Q: The target is a protein with a peptidoglycan recognition protein family domain: MKEIIIHCAATPNGKHFTAKDIHDWHLERGWSGIGYHYVIRVDGVLEVGRPEYWTGAHAKGHNTGSIAICLIGTDKYNLDQWSILKKLLTKLSAKYIGAKIIGHNEISNKSCPGFDVQEWLQKEFYKKA

The starting minibinder is: QVVVDESDEGWVDFQKAVKSGRPLSWEKQQKVNRVLQLIPDPEAQKNAKVRVNKKGDPELKIRIGGRWVIYNASKVLAQ

Co-folded model of the target and the binder:
């Protein structure tokens, strides 16, 4: 596993959606179901999507060897979502030593996930002693 | 006396089951996925086979150490 890529669902901030909703949307597009591996809901629930070792469908040229985490919303997330993201990244980074954490906006022209992931990592995740 | 089906019948590749939505409902697919997250073997996750047993529980069959191992996903998650 080479990359952990943070996405948003591009849904209205604060509006509730589930991994099942995304799965159905991706099936309706003719895909093999949900393309993300994890979904972080606005109600503070972490859901699994596509099995972790399966190739995702979330970023052209980056699906192979990556794990996709989807924050429900566009660019504003609540405290529970941030806490879950930190916990999940801690677990995945310990499991996949050397995997790089990046935002979708670092490998595309899209604004997804609506924040500067590298800046957030330095301030909130890679906290210096 | 209940006859236990010990045959290798009814197993479907989990990848195919996710695509078709059969035999596993979304809820049952999620149970299988949660069990697979406990197994740190990429080959097991890629090649898992699934079925629904007579009680309606999702079961998965995976290859560990050169042998097939069967789990009842509901029972594993209840531990």
């Amino acid at each position: 596993m080479k990359e952990i890529i943070i996405h948003c669902a591009a849904t209205p901030n604060g509006k509730h959606f589930t991994a099942k909703d995304i799965h159905d949307w991706h099936l309706e597009r003719g895909w093999s179901g949900i393309g993300y591996h994890y979904v972080i809901r606005v109600d503070g629930v972490l859901e699994v999507g596509r099995p972790e070792y399966w190739t995702g469908a979330h970023a052209k040229g980056h699906n192979t060897g990556s794990i996709a985490i989807c924050l429900i919303g566009t660019d504003k997330y609540n405290l529970d979502q941030w806490s879950i993201l930190k916990k999940l990244l801690t677990k995945l980074s310990a499991k996949y030593i050397g995997a790089k954490i990046i935002g979708h906006n670092e490998i595309s022209n899209k604004s997804c996930p609506g924040f500067d992931v590298q800046e957030w990592l330095q301030k909130e995740f890679y906290k210096k002693a | 006396q209940v006859v236990v089906d010990e045959s290798d019948e009814g197993w479907v590749d989990f990848q195919k089951a996710v695509k078709s939505g059969r035999p596993l409902s979304w809820e049952k697919q999620q149970k299988v996925n949660r069990v697979l997250q406990l197994i740190p073997d990429p080959e097991a996750q890629k090649n898992a086979k699934v079925r629904v047993n007579k009680k309606g529980d999702p079961e998965l069959k995976i290859r560990i150490g050169g042998r097939w191992v069967i789990y009842n996903a509901s029972k594993v998650l209840a531990q």

How does it sit?

A: Every structure and outcome here is predicted, and none is measured. In binder helix 1, F14, Q15 and V18 gather around target W54. In helix 2, W26 rests against target A19, K20 and H23, and N33 against target V48 and P51. In helix 3, P42 and Q45 meet target Y53.

Q: Is the first trial, N33→M, Q37→D and P42→I, expected to enhance or reduce affinity?

A: It is expected to reduce it greatly. Originally, N33 hydrogen-bonds to the target's G49 backbone and Q37 to its Y38, while P42 meets its Y53. The variant has no reliable placement, so its contacts are unknown.

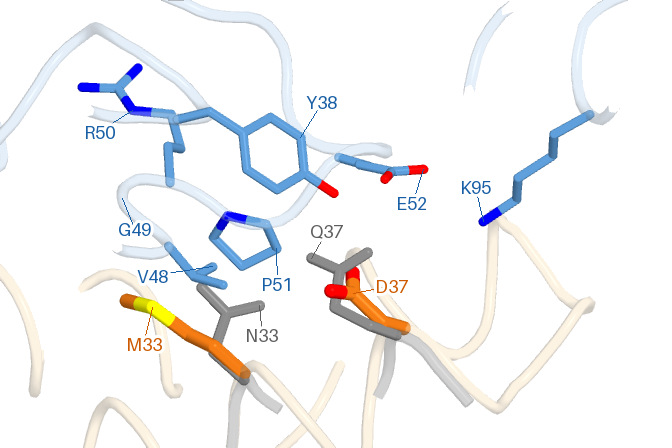
N33→M and Q37→D near target Y38 and G49, with old side chains gray, new ones orange and target residues blue. Throughout, dashed lines are the polar contacts of just the one model drawn; the text goes by what most predictions agree on, which may be fewer bonds.

Q: Gain, loss or no change from V18→P, K19→S, S20→K and Q45→Y?

A: A predicted loss, with an uncertain pose. V18 and K19 normally touch target W54 and S32. Proline lacks a backbone NH and may disturb helix 1, though no swap is isolated.

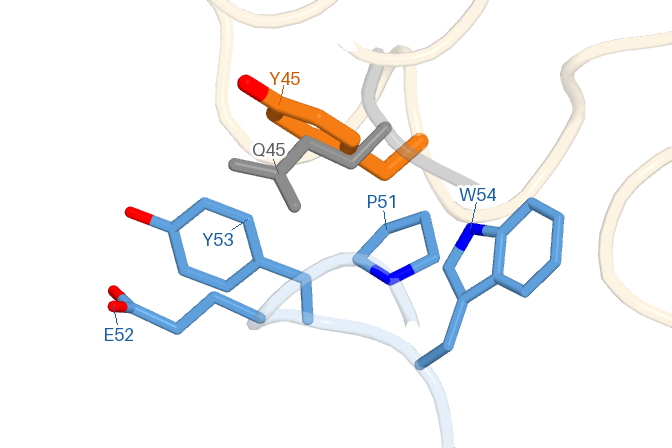
Q45→Y beside target Y53 and W54.

Q: Is the Q29→F, K31→L and R34→K variant predicted to bind worse than the running best?

A: No, better, and all three carry forward. In helix 2, Q29 only grazes target H23, whereas F29 nestles among target H23, I34, R50 and P51 as the pose shifts. The ring plausibly fills a partly nonpolar hollow. Neither L31 nor K34 makes steady contact.

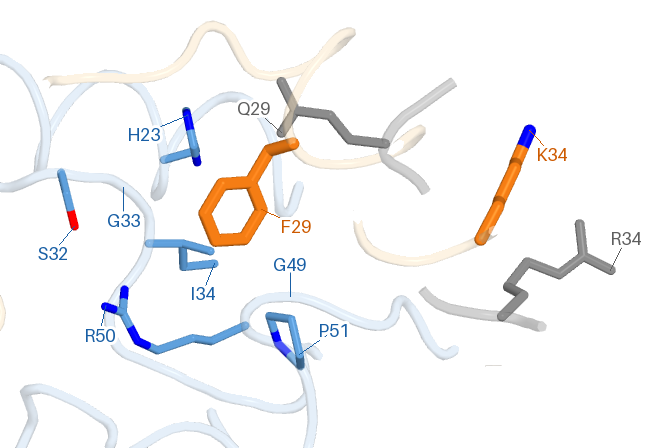
Q29→F and R34→K with target H23, I34, R50 and P51.

Q: Is it correct that F14→S, G21→K, R22→L and N72→R outperform the running best in predicted binding?

A: Correct, and they are kept. Like F14, S14 touches target W54 and bonds through its backbone to target R50. Binder A17 gains a backbone bond with target S32 as V18 loses one, perhaps because serine leaves room. L22 only brushes the target, and K21 and R72 make no lasting contact.

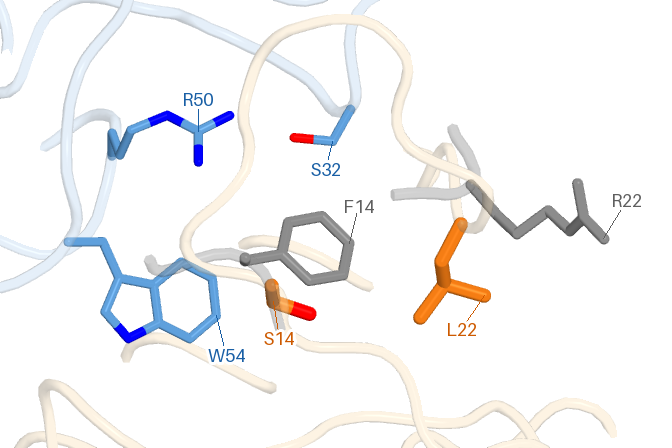
F14→S and R22→L near target S32, R50 and W54.

Q: Should we expect A17→E, L24→Y, F29→Y and Q45→A to raise or lower affinity?

A: Expect it to fall sharply. Binder A17 and L24 both pair with the target's S32 backbone, which bulkier side chains might disrupt, but no dependable pose emerges to show this.

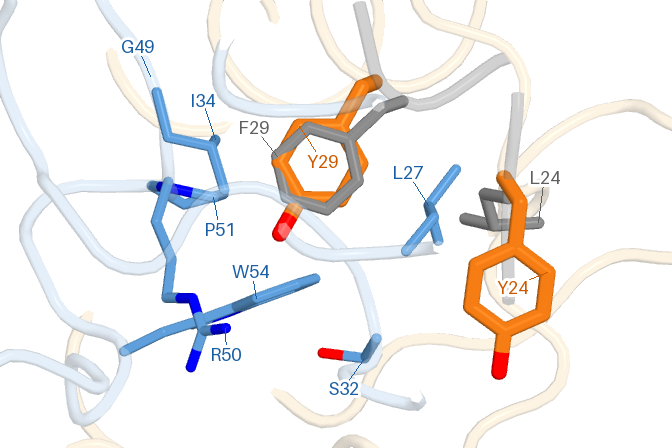
F29→Y and L24→Y around target L27, S32 and R50.

Q: Gain, loss or neither from W26→Q, E27→L, F29→W and L36→Y?

A: A large predicted loss, with placement unresolved. Helix 2 gives up its ring against target A19, K20 and H23 and enlarges two side chains beside target P51. Lost packing and crowding are both possible.

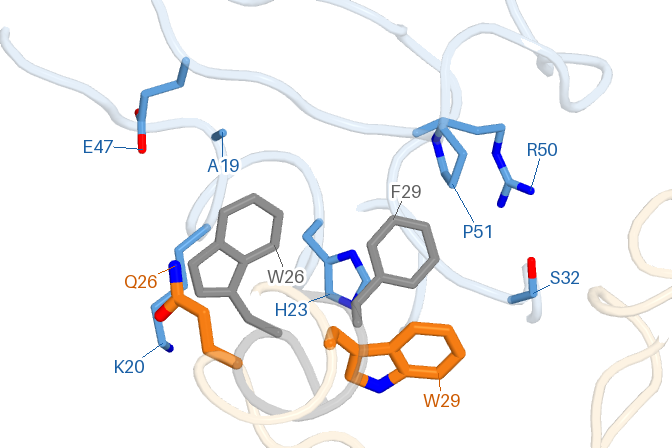
F29→W and W26→Q laid onto the earlier pose, near target K20, H23 and P51.

Q: Is the S14→D, S25→V and Q45→M variant a worse binder in prediction?

A: Yes, far worse. S14 lies against target W54, S25 skims target H23, and Q45 meets target Y53. Burying aspartate's charge could be costly, but the variant's pose is too uncertain to tell.

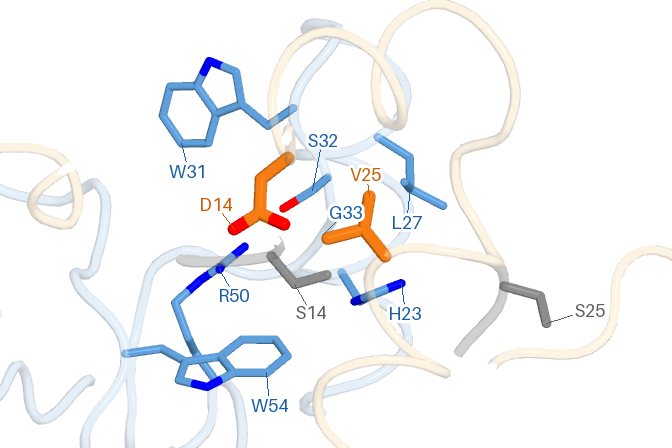
S14→D and S25→V laid onto the earlier pose, near target H23, R50 and W54.

Q: Is it correct to expect better binding from S7→D, F29→Y, Q45→Y and V50→I?

A: Incorrect; it is expected to underperform badly. Y29 adds a hydrogen bond to target R50, but Y45 leaves target Y53, and binder S14 and A17 lose backbone bonds. Accommodating the hydroxyl may cost more than it returns.

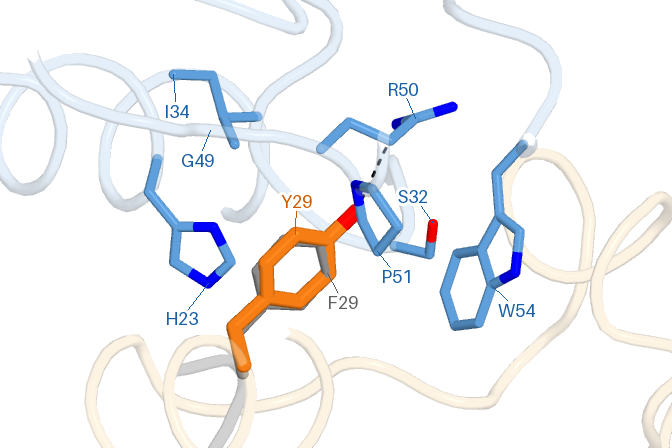
F29→Y among target H23, I34, G49 and R50.

Q: Are S7→N, L36→E, Q45→Y and V50→I expected to enhance or reduce affinity?

A: They are expected to enhance it, and become the running best. In helix 2, L36 touches target P51 and W54. E36 lies against target P51 and Y53 and hydrogen-bonds to the target's E52 and Y53 backbone, whose NH groups would suit a carboxylate. Y45 touches target Y53, while N7 and I50 lack steady contacts. The previous trial shares Y45 and I50, so E36 is a plausible contributor, though positions 7 and 29 also differ.

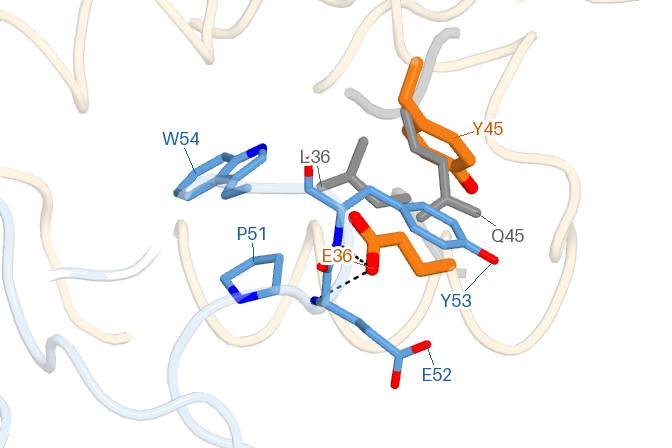
L36→E and Q45→Y beside target P51, E52 and Y53.

Q: Gain, loss or no change from K21→R, V32→R, E36→I and Y45→V?

A: A heavy predicted loss, without a settled pose. Isoleucine cannot make E36's side-chain bonds, and arginine brings bulk and charge where V32 meets target P51 and W54. Either could hurt.

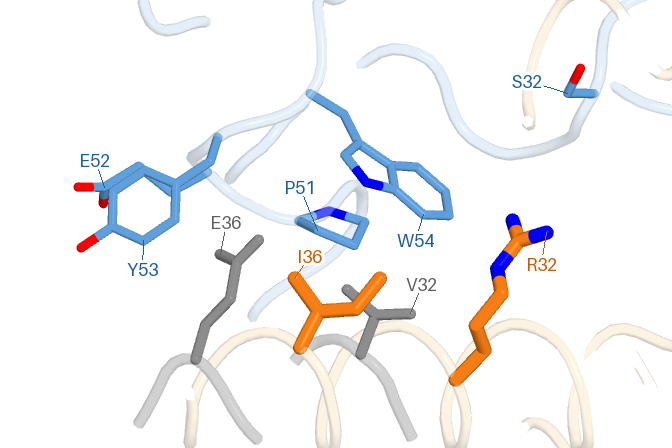
E36→I and V32→R laid onto the earlier pose, near target P51, Y53 and W54.

Q: Is predicted binding worse with W26→Y, F29→T and P42→W?

A: Yes, much worse. Y26 and W42 keep their predecessors' contacts, but T29 retains only target P51. Lost packing may contribute, although the swaps cannot be separated.

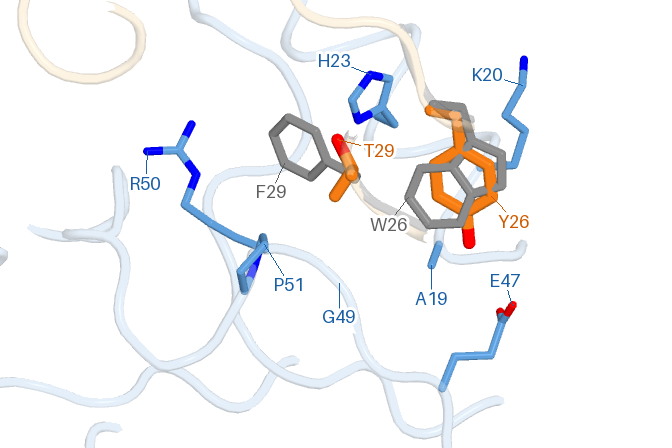
F29→T and W26→Y near target K20, H23 and P51.

Q: Is it fair to say L24→S, E36→V, P40→V and P42→W beat the running best?

A: No; predicted binding falls far short, and no clear pose forms. Loop residue L24 normally covers target S32 and W54, while E36, P40 and P42 all engage target Y53, so both patches may suffer.

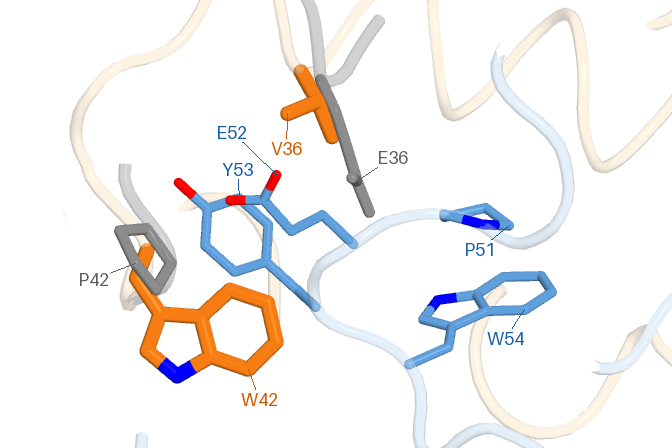
E36→V and P42→W beside target E52 and Y53.

Q: Are S14→R, L22→K, N33→L and E36→L expected to strengthen or weaken binding?

A: They are expected to weaken it considerably. Both leucines touch target P51 but cannot reproduce the bonds to the target's G49, E52 and Y53 backbone. The pose shifts, R14 leaves target W54, and position 22 loses its backbone bond to target S32.

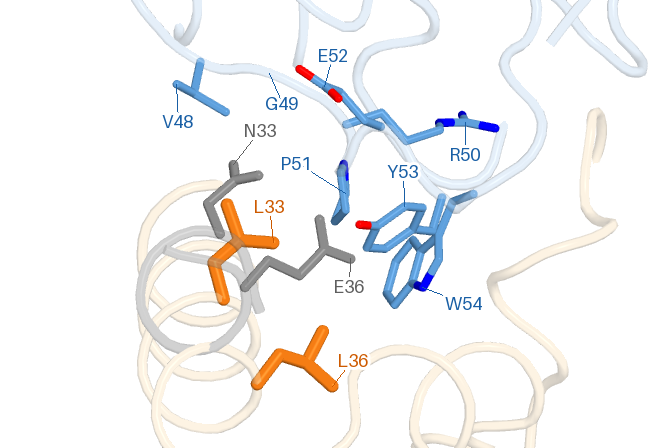
N33→L and E36→L along target G49, P51, E52 and Y53.

Q: Gain, loss or neither from V18→L, K21→I, L24→P and D41→E?

A: A large predicted loss. P24 touches target L27 but lacks L24's backbone bonds to target H23 and S32, consistent with proline's rigidity and missing NH. L18 gains a bond to target S32, but A17 and L22 lose theirs.

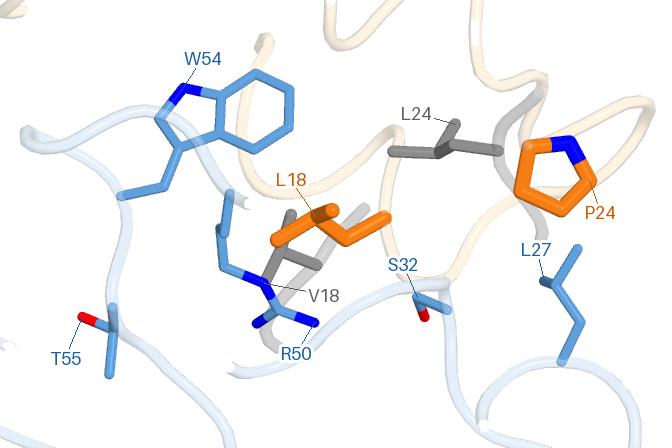
L24→P and V18→L near target L27, S32 and W54.

Q: Is the K21→L, F29→I, V32→K and E36→V variant predicted to bind worse?

A: Yes, far worse, and it cannot be placed reliably. F29, V32 and E36 surround target P51. Removing a ring and a carboxylate while adding positive charge may spoil that fit.

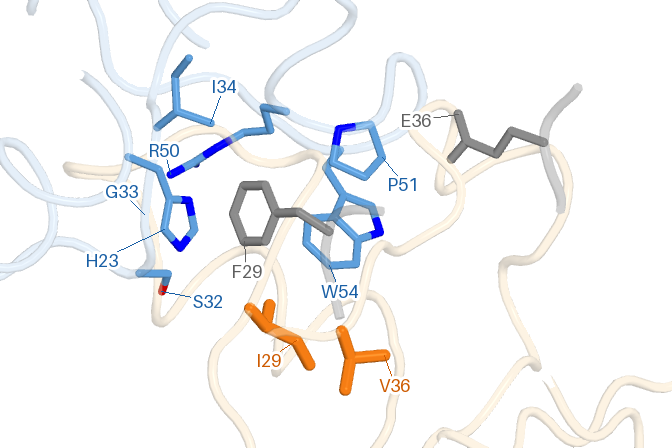
F29→I and E36→V laid onto the earlier pose, near target H23, P51 and W54.

Q: Is it correct that K19→D, L22→Q and W26→T improve predicted binding?

A: Incorrect; it drops steeply. W26 spans target A19, K20 and H23, whereas T26 reaches only H23, suggesting that a broad ring helps. Q22 also loses the backbone bond to target S32.

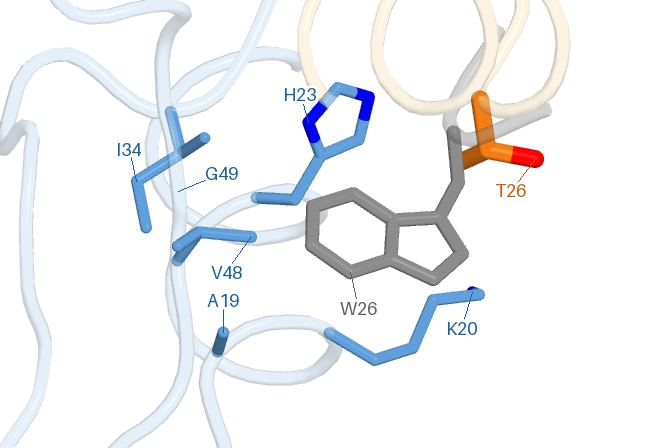
W26→T beside target A19, K20 and H23.

Q: Are K21→M, L24→I, F29→A and N33→G expected to enhance or reduce affinity?

A: They are expected to do neither, so the running best stays. I24 preserves the backbone bonds to target H23 and S32, and binder Q30 gains a bond to target V48. Yet A29 keeps only target P51, and G33 loses the bond to target G49. The contacts don't explain this tolerance.

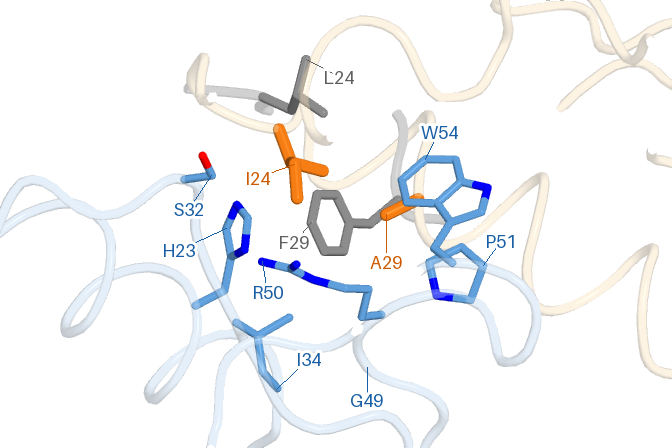
F29→A and L24→I near target H23, S32 and P51.

Q: Which design is best overall?

A: The ninth trial's, predicted to bind far better than the start: QVVVDENDEGWVDSQKAVKSKLPLSWEKFQLVNKVEQLIPDPEAYKNAKIRVNKKGDPELKIRIGGRWVIYRASKVLAQ

It carries S7→N, F14→S, G21→K, R22→L, Q29→F, K31→L, R34→K, L36→E, Q45→Y, V50→I and N72→R.

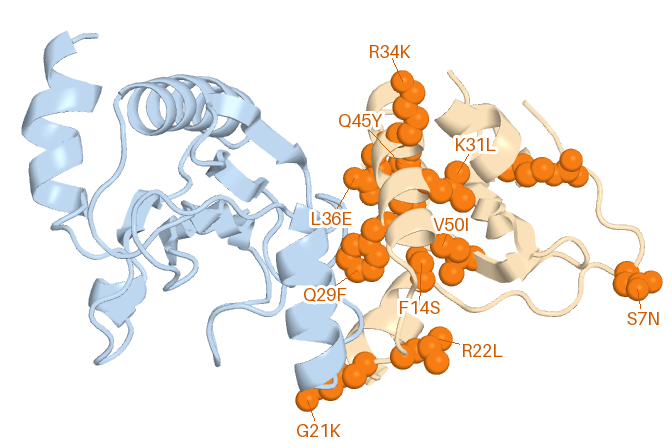
The final complex, with the target pale blue, the binder pale orange and changed side chains as orange spheres.

Q: What does this target want from a binder?

A: The predictions favor packing around target H23, P51, Y53 and W54, supported by backbone hydrogen bonds. On the binder, that suggests tryptophan at 26, a small residue at 14, valine at 32, glutamate at 36 to bond with the target backbone, and leucine or isoleucine at 24 to hold the loop against target S32. Phenylalanine at 29 and asparagine at 33 fit well, though one comparable variant does without both.

The predictions disfavor variants with proline at 18 or 24, charge at 14, positive charge at 32, smaller polar residues at 26, larger rings at 29, or nonpolar replacements for E36. Because the swaps come in groups, each preference remains an inference.